The target was the growth inhibitor from Halobacteria.

Target sequence: MTYAQGSIVLVENPYAAGLRPVMIVSNPSRPYQGKQYTVAIVTTTERDEAIRLEADDLTEGAINVHPSFVNPWSVHEFEHTEIDRRVAQVSPDVIRAVANGIARYVEPSP

Starting antibody Fv, numbered sequentially along each chain: VH: QVQLVQSGAEVKKPGSSVKVSCKASGGTFRHLAFSWVRQAPGQGLEWMGGILAFDGKTNYAQKFQGRVTITADESTSTAYMELSSLRSEDTAVYYCARAVFVISSSSDGVHLALDIWGQGTTVTVSS VL: QSALTQPASVSASPGQSITISCTGTSSDVGGDFIASWYQQHPGKAPKLLIFDDSKRSSGVSHRFSGSKSGNTASLTISGLQAEDEADYYCASWLGSSSYVFGTGTKVTVL

Backbone model:
Amino acid sequence: MTYAQGSIVLVENPYAAGLRPVMIVSNPSRPYQGKQYTVAIVTTTERDEAIRLEADDLTEGAINVHPSFVNPWSVHEFEHTEIDRRVAQVSPDVIRAVANGIARYVEPSP
Amino acid sequence: QVQLVQSGAEVKKPGSSVKVSCKASGGTFRHLAFSWVRQAPGQGLEWMGGILAFDGKTNYAQKFQGRVTITADESTSTAYMELSSLRSEDTAVYYCARAVFVISSSSDGVHLALDIWGQGTTVTVSS
Amino acid sequence: QSALTQPASVSASPGQSITISCTGTSSDVGGDFIASWYQQHPGKAPKLLIFDDSKRSSGVSHRFSGSKSGNTASLTISGLQAEDEADYYCASWLGSSSYVFGTGTKVTVL
Repeated sequence: MTYAQGSIVLVENPYAAGLRPVMIVSNPSRPYQGKQYTVAIVTTTERDEAIRLEADDLTEGAINVHPSFVNPWSVHEFEHTEIDRRVAQVSPDVIRAVANGIARYVEPSP
Repeated sequence: QVQLVQSGAEVKKPGSSVKVSCKASGGTFRHLAFSWVRQAPGQGLEWMGGILAFDGKTNYAQKFQGRVTITADESTSTAYMELSSLRSEDTAVYYCARAVFVISSSSDGVHLALDIWGQGTTVTVSS
Repeated sequence: QSALTQPASVSASPGQSITISCTGTSSDVGGDFIASWYQQHPGKAPKLLIFDDSKRSSGVSHRFSGSKSGNTASLTISGLQAEDEADYYCASWLGSSSYVFGTGTKVTVL
């Protein structure tokens, strides 16, 4: 079983007890997709640079995202076995916005 | 607004099984998660397990692992809890509730809240 | 045995304030759980009052407030009224298979 791009999944929180949300940003072309995933951090902290998530931005799931944000500059890797479960799926528009944000921060400097 | 309506009271013999239904209305089923909670007479609340409707992912309290099966049927907008090998101590009111995963504003940790409850289903296990 | 301990009962007169404690035990809770609070009148389903330690659920009176310090969550009921006579449970999600209710507190209005 492989988590799709745009899944909001729960992983162990490295700094506090319990689980925290991350968004899968990698697509099926990523090497090792399904065993590993590239993710962006999901947070309640508002930053102008973050992608805001509203309830209508979820196509599936039972997570309360109001207010929530995806930080496209905070990109990490997780093994499939480190993911507890998927709790939501974001819309294609959110996937596009987050992907554009990631690209903005890794593209070559002028 | 989401409403949860449960099936009626059941009287069962020891060693049998019971399956309680929980019909959801007023929402989109694939956005729902359910928990099942029971309460024996004069006792506190006890979480049994839950399910995510959109992919059927379940999790069970260790006490009930192997005896409880939680399922969801999108075509009928109904969640089910089946408890097998019934004993007299399984006599309780069984509740379904909508579970919501909430991102904490203080830590970005996730917690679970049960914000909408069914009316409860009394299950009596007696000889 | 619950990992969340509450006093068995609390009583007060109308108009007074009461506080119900919910203390995590050391083995299963850690020191940093996130609390929800439920009210249950006799013969009725529980009702969510507080989530995320201190946030009121929709439609819940501002007489109910929640707080958290260390491994102890607290529910305060100010301006106690006759209809507040009920059982109260804290709860927390302590792991993927571990949603736990507290031992419960019966509130009596004298």

Every structure described here was predicted, and every statement about binding was inferred from those models rather than measured.

## Mutant 1: S105E and G109L

The heavy-chain edits S105E and G109L, both in CDR-H3, gave a better predicted binder than the starting design. G109 had only grazed target N13 and L19, whereas the leucine packed against target G18. Position 105 remained at the fringe of target T44. The added nonpolar surface at 109 was the more visible explanation, although neither edit was tested alone. Both were kept, and this mutant became the parent, the design on which further edits were made.

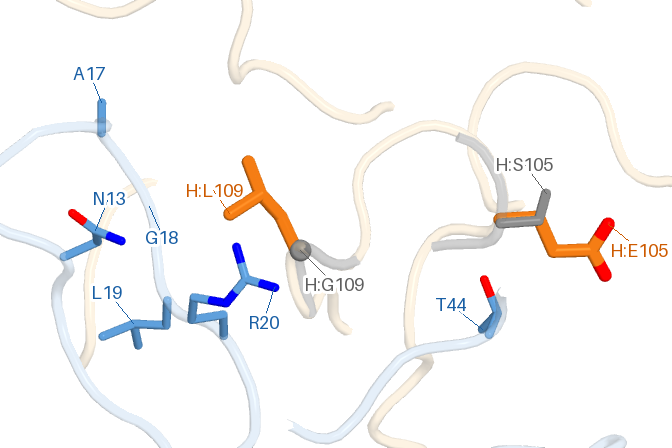
Heavy-chain G109L and S105E near target G18, L19 and T44, with old side chains in gray, new ones in orange and target residues in blue. These views use one predicted model apiece and draw its polar contacts as dashes; only those that persist from model to model count as bonds in the text.

## Mutant 2: H31K, D108G and D53N

Combining heavy-chain H31K and D108G with light-chain D53N produced a poorer predicted binder, and the parent was retained. In CDR-H3, D108 had hydrogen-bonded to target T43 and T44, and glycine had no side chain with which to do so. In CDR-H1, K31 stayed against target E60 but exchanged a hydrogen bond to the backbone of target G61 for one to that of L58. Light-chain position 53 made no stable contact in either form. The missing aspartate seemed the likeliest cause.

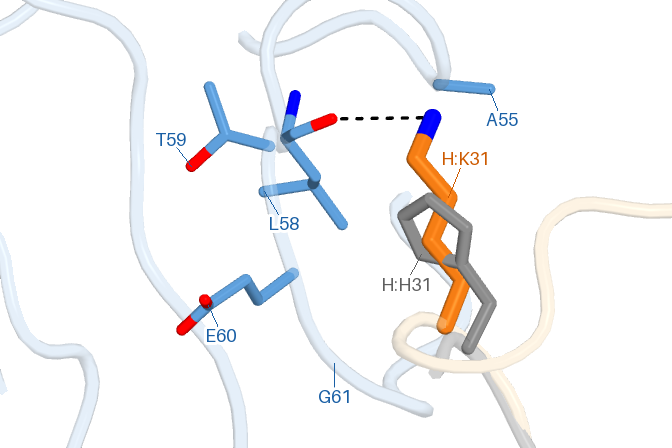
Heavy-chain H31K beside target L58, T59, E60 and G61.

## Mutant 3: F101L, D108E and L109V

A far poorer predicted binder resulted from heavy-chain F101L, D108E and L109V. In CDR-H3, F101 had packed against target L10, I63, R85 and V87; leucine kept the backbone hydrogen bond to target N64 but packed only against V87. E108 still bonded to target T43 and formed a salt bridge with R20, while losing T44. V109 remained on target G18, and light-chain W93 lost its packing on target L19. Removing the broad aromatic ring plausibly mattered most, though its effect was not isolated. The edits were discarded.

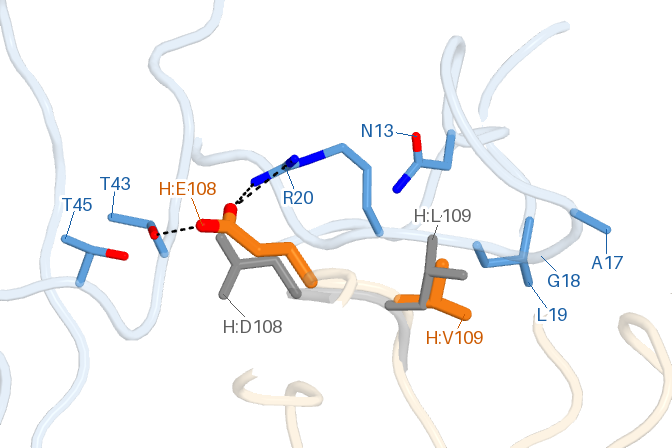
Heavy-chain D108E and L109V near target G18, R20 and T43.

## Mutant 4: V100Q

With heavy-chain V100Q, the design was about as good a predicted binder as the parent, which stayed in place. This CDR-H3 residue brushed target N64 as valine and target A62 as glutamine. Neither side chain was closely engaged, which probably explained why a polar residue could replace a nonpolar one.

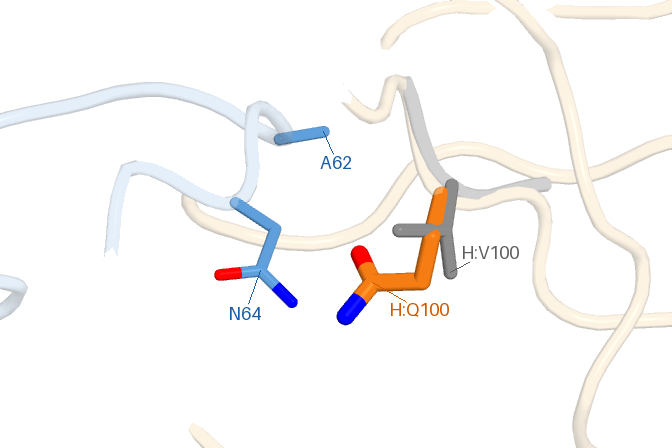
Heavy-chain V100Q with target A62 and N64.

## Mutant 5: D108G

On its own, heavy-chain D108G made a poorer predicted binder and was not kept. The hydrogen bonds to target T43 and T44 disappeared, leaving glycine in faint contact with target L19, R20 and P21. The backbone of heavy-chain S107 gained a hydrogen bond to target R20, apparently too little to compensate. A carboxylate is a natural partner for threonine hydroxyls and backbone amides, and in this parent the pairing appeared useful.

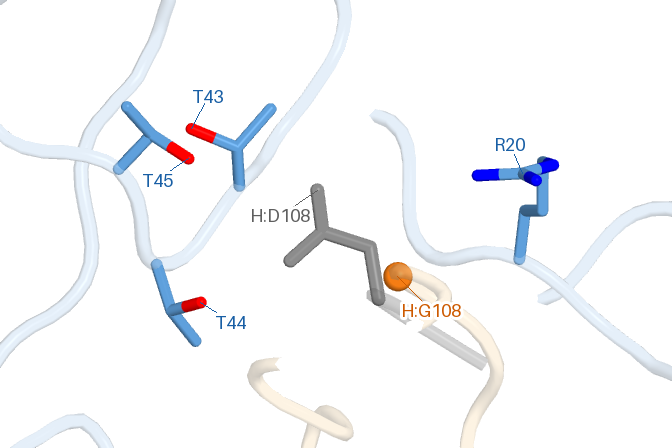
Heavy-chain D108G beside target R20, T43 and T44.

## Mutant 6: H31K

Heavy-chain H31K alone yielded a predicted binder comparable to the parent and was not adopted. Lysine again bonded to the backbone of target L58 in place of G61, and it packed on T59 and E60. Elsewhere, heavy-chain V100 gained packing on target N64, while light-chain W93 lost it on target L19. These exchanges seemed to balance, supporting D108G as the main liability in mutant 2.

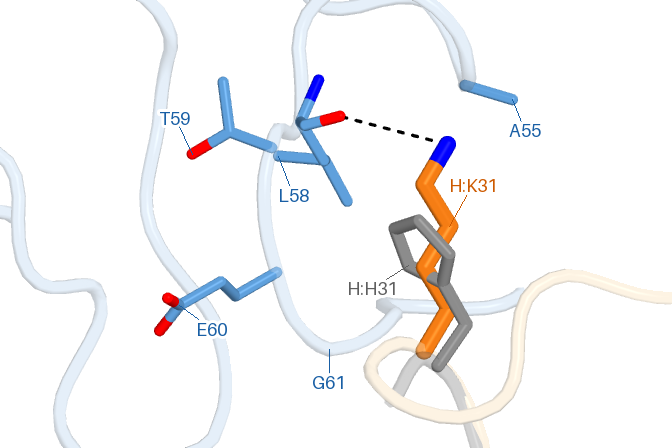
Heavy-chain H31K along the target segment from L58 to G61.

## Mutant 7: I103N

The mutant carrying heavy-chain I103N was a far poorer predicted binder and was set aside. I103, in CDR-H3, had rested against target P21, T44 and I63. Asparagine retained P21 and T44 but lost I63, and new packing between heavy-chain E105 and target P67 did not make up for it. Burying an amide beside proline and isoleucine without hydrogen-bond partners is costly, so the site probably required a hydrophobic side chain.

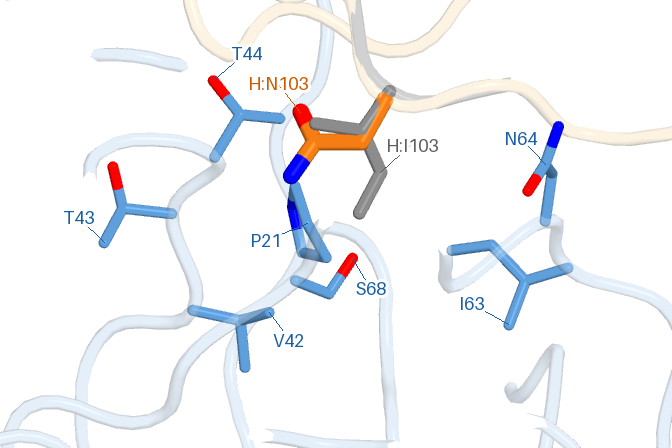
Heavy-chain I103N among target P21, T44 and I63.

## Mutant 8: E105Q

Heavy-chain E105Q left the design essentially unchanged as a predicted binder, and the parent was retained. Glutamine, like glutamate, only skimmed target T44. The negative charge therefore seemed to contribute little in this parent, consistent with, though not proof of, a larger role for G109L in mutant 1.

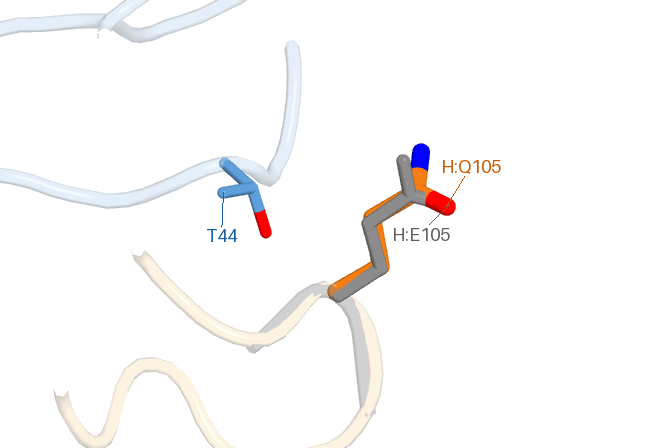
Heavy-chain E105Q next to target T44.

## Mutant 9: K57A and D108G

Pairing heavy-chain K57A with D108G gave a poorer predicted binder, and the pair was dropped. K57, in CDR-H2, had made only glancing contact with target D84, and alanine made no lasting contact. G108 again gave up target T43 and T44. Heavy-chain S107 gained its backbone hydrogen bond to target R20, but heavy-chain V110 no longer packed on that arginine. Because the outcome resembled that of D108G alone, no separate effect of K57A could be established.

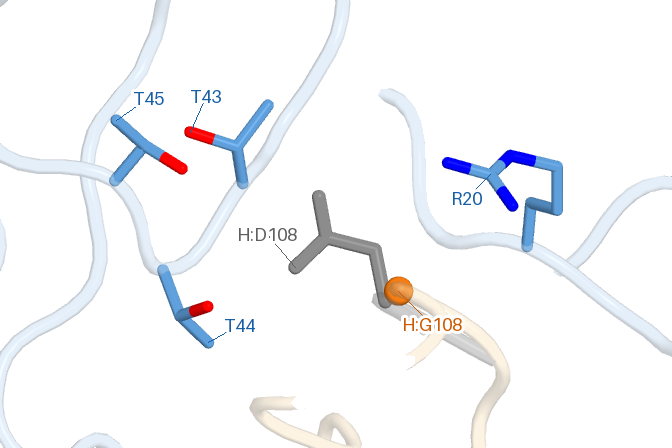
Heavy-chain D108G with target R20 and T43 to T45.

## Mutant 10: F54S, F101V and E105L

Together, heavy-chain F54S, F101V and E105L made a far poorer predicted binder and were rejected. In the parent, F54 of CDR-H2 had covered target E60, G61, R86 and V87, and F101 had covered the adjoining surface around target L10, I63 and R85. The mutant could not be placed reliably on the target, so its contacts could not be interpreted. Replacing both rings with small side chains may have removed the packing that fixed the antibody's orientation.

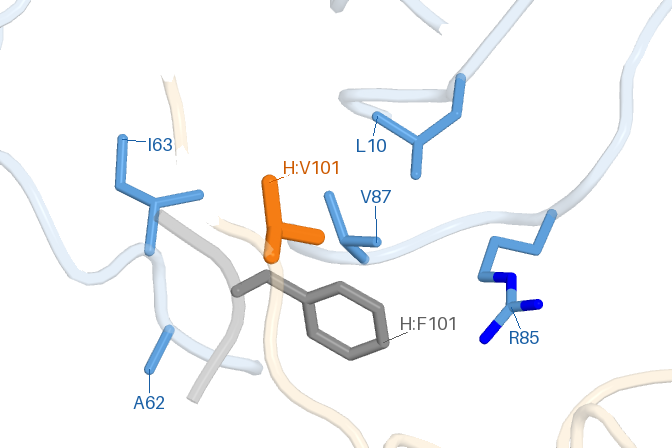
Heavy-chain F101V with target L10, I63, R85 and V87.

## Mutant 11: F54R

The single heavy-chain edit F54R also produced a far poorer predicted binder, leaving the parent in place. Arginine formed a salt bridge with target E60 but brought its positive charge close to target R86. The packing of the phenylalanine was lost, and the antibody shifted on the target. Although flanked by charged residues, this site appeared to favor a flat, neutral ring lying across them over a charge complementary to only one.

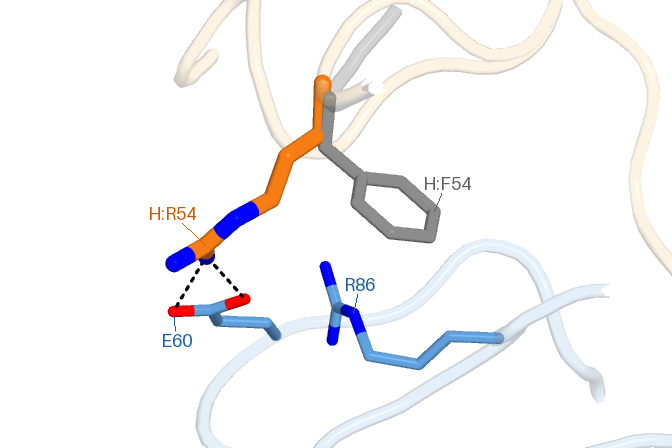
Heavy-chain F54R near target E60 and R86, with the parent superimposed on the new pose.

## Mutant 12: F54L, L109V and D32N

Heavy-chain F54L and L109V, together with light-chain D32N, yielded a poorer predicted binder and were not carried forward. L54 packed only on target R86, losing E60, G61 and V87. V109 still met target G18, light-chain N32 in CDR-L1 preserved the packing and hydrogen bond to target A17, and heavy-chain S107 gained a backbone hydrogen bond to target R20. The visible loss thus lay at position 54, suggesting that hydrophobicity without the breadth of a ring was insufficient.

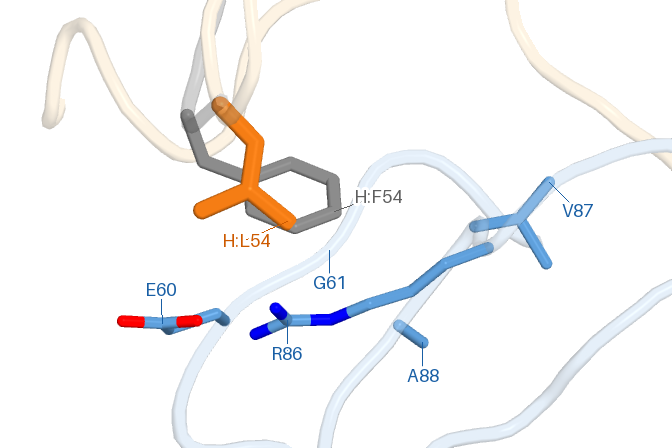
Heavy-chain F54L beside target E60, G61, R86 and V87.

## Mutant 13: D108G, A113I and K55E

A better predicted binder emerged from heavy-chain D108G and A113I combined with light-chain K55E, and all three edits entered the new parent. The contacts did not explain this result. G108 lost target T43 and T44 while heavy-chain S107 gained target R20, just as in mutant 5. Neither heavy-chain position 113 in CDR-H3 nor light-chain position 55 in CDR-L2 touched the target consistently, before or after. Since D108G alone had been unfavorable, one or both of its companions presumably outweighed or altered its effect, perhaps through loop conformation or longer-range electrostatics.

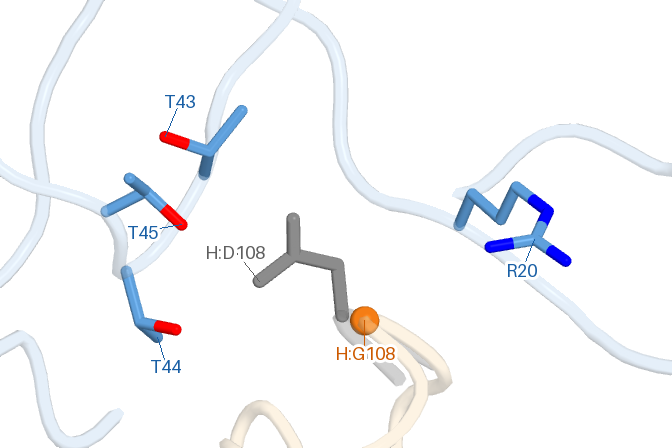
Heavy-chain D108G near target R20, T43, T44 and T45.

## Mutant 14: L52V

Heavy-chain L52V, in CDR-H2, gave a better predicted binder, which became the parent. Leucine had packed on target R85, whereas valine scarcely reached target R86. The gains appeared among its heavy-chain neighbors: F54 extended its packing to target A88, D55 formed a salt bridge with target R86, and N59 hydrogen-bonded to target R85. The shorter side chain may have allowed the surrounding loop to settle more closely against this arginine-bearing strand.

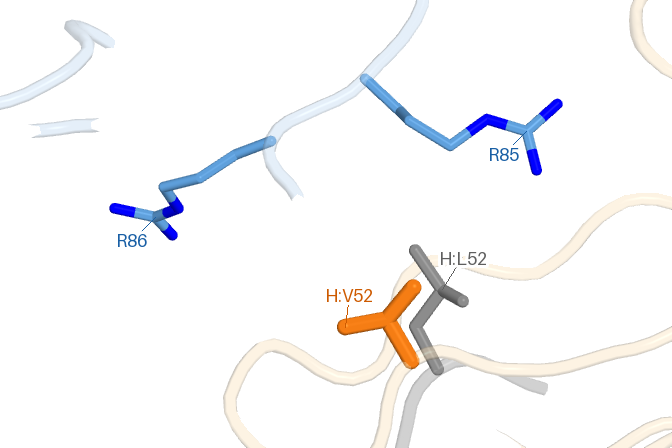
Heavy-chain L52V beside target R85 and R86.

## Mutant 15: F54P

Introducing heavy-chain F54P made the design a poorer predicted binder, so phenylalanine was retained. Proline kept contact with target E60 but not with G61, R86, V87 or A88, and light-chain S96 lost its hydrogen bond to target D84. Its compact ring was probably unable to span the target's loop and strand, in keeping with the loss of packing seen with arginine and leucine.

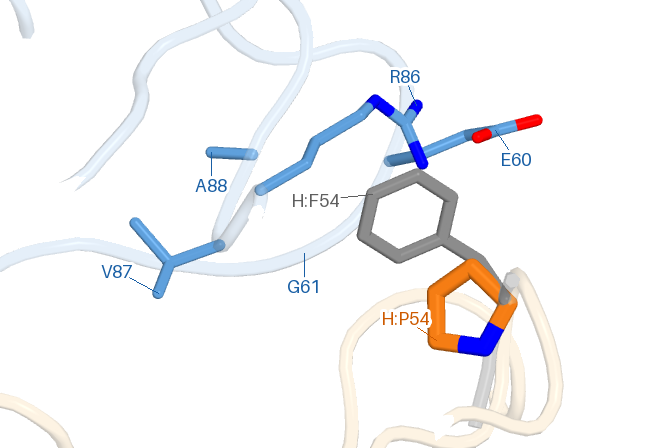
Heavy-chain F54P with target E60, G61 and R86 to A88.

## Mutant 16: E105A, L109Y and E55K

Heavy-chain E105A and L109Y, with the light-chain reversion E55K, produced a far poorer predicted binder and were discarded. In the current parent, E105 packed against and hydrogen-bonded to target T44, and light-chain E55 did the same with target H66, although neither had done so when first introduced. The edits removed these interactions. Y109 preserved packing on target G18 and R20 and added a hydrogen bond to N13, but heavy-chain I103 lost target N64, and heavy-chain V110 lost its packing on R20. The missing glutamates, a loop displaced by the bulky tyrosine, or both could have been responsible.

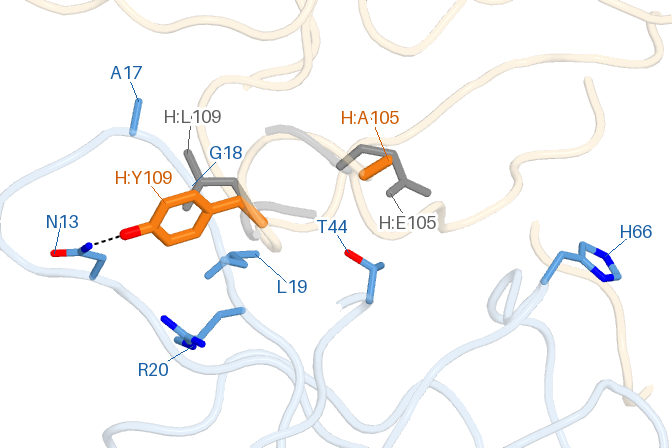
Heavy-chain L109Y and E105A with target N13, G18, R20, T44 and H66.

## Mutant 17: N59L, F101L and G108F

The mutant bearing heavy-chain N59L, F101L and G108F was a far poorer predicted binder and did not replace the parent. L59 could not hydrogen-bond to target R85. L101 kept target V87 and the backbone bond to N64 but lost L10 and R85, and F108 made only marginal contacts despite its size. Heavy-chain R30 also lost its salt bridge to target E60, and heavy-chain K57 and I103 lost packing on target R85 and I63, respectively, although heavy-chain V100 gained target V65. The parallel with mutant 3 implicated F101L without isolating it.

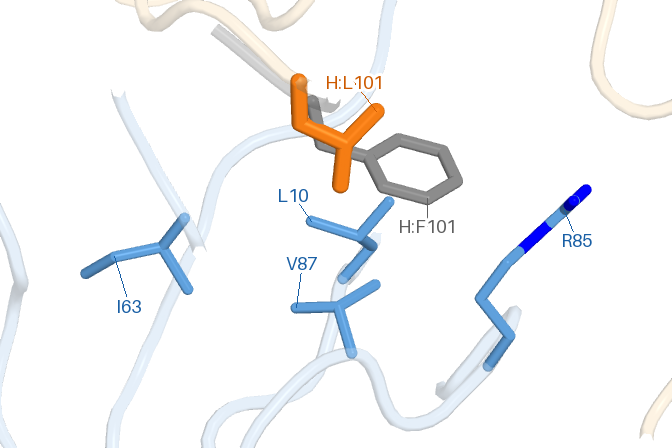
Heavy-chain F101L among target L10, I63, R85 and V87.

## The best design and the target's preferences

Mutant 14 was the best design overall, a far better predicted binder than the starting antibody, with a confidently modelled interface. It carried heavy-chain L52V, S105E, D108G, G109L and A113I, and light-chain K55E.

Final sequence: VH: QVQLVQSGAEVKKPGSSVKVSCKASGGTFRHLAFSWVRQAPGQGLEWMGGIVAFDGKTNYAQKFQGRVTITADESTSTAYMELSSLRSEDTAVYYCARAVFVISESSGLVHLILDIWGQGTTVTVSS VL: QSALTQPASVSASPGQSITISCTGTSSDVGGDFIASWYQQHPGKAPKLLIFDDSERSSGVSHRFSGSKSGNTASLTISGLQAEDEADYYCASWLGSSSYVFGTGTKVTVL

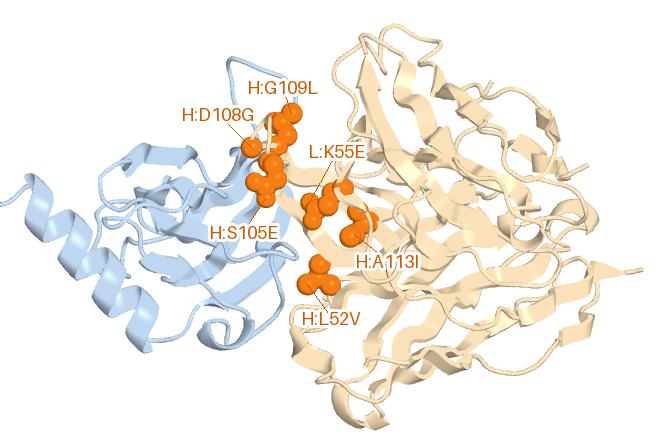
The final complex, with the target in pale blue, the antibody in pale orange and side chains that differ from the start as orange spheres.

The predictions favored an interface built on heavy-chain F54, F101 and I103. Position 54 suited an aromatic ring reaching from target E60 and G61 to the strand at R86 to A88. Position 101 appeared to need another against target L10, R85 and V87, although it was never edited alone, and position 103 suited a hydrophobic side chain between target P21, T44 and I63. Heavy-chain V110 and light-chain W93 added packing on target L10 and L19 but were not varied.

Around this core, the models favored valine over leucine at heavy-chain 52, with the acidic D55 and polar N59 of that chain meeting target R86 and R85. The best design also placed heavy-chain L109 on target G18 and R20, heavy-chain E105 on target T44, and light-chain E55 on target H66, though support for each came from combined edits. Heavy-chain D108 was useful in an earlier parent, and its removal was favored only alongside heavy-chain A113I and light-chain K55E. Heavy-chain positions 31 and 100 tolerated the substitutions tried. The changes to avoid, according to the predictions, were shrinking either phenylalanine, placing a positive charge at heavy-chain 54 beside target R86, and introducing a polar side chain at heavy-chain 103.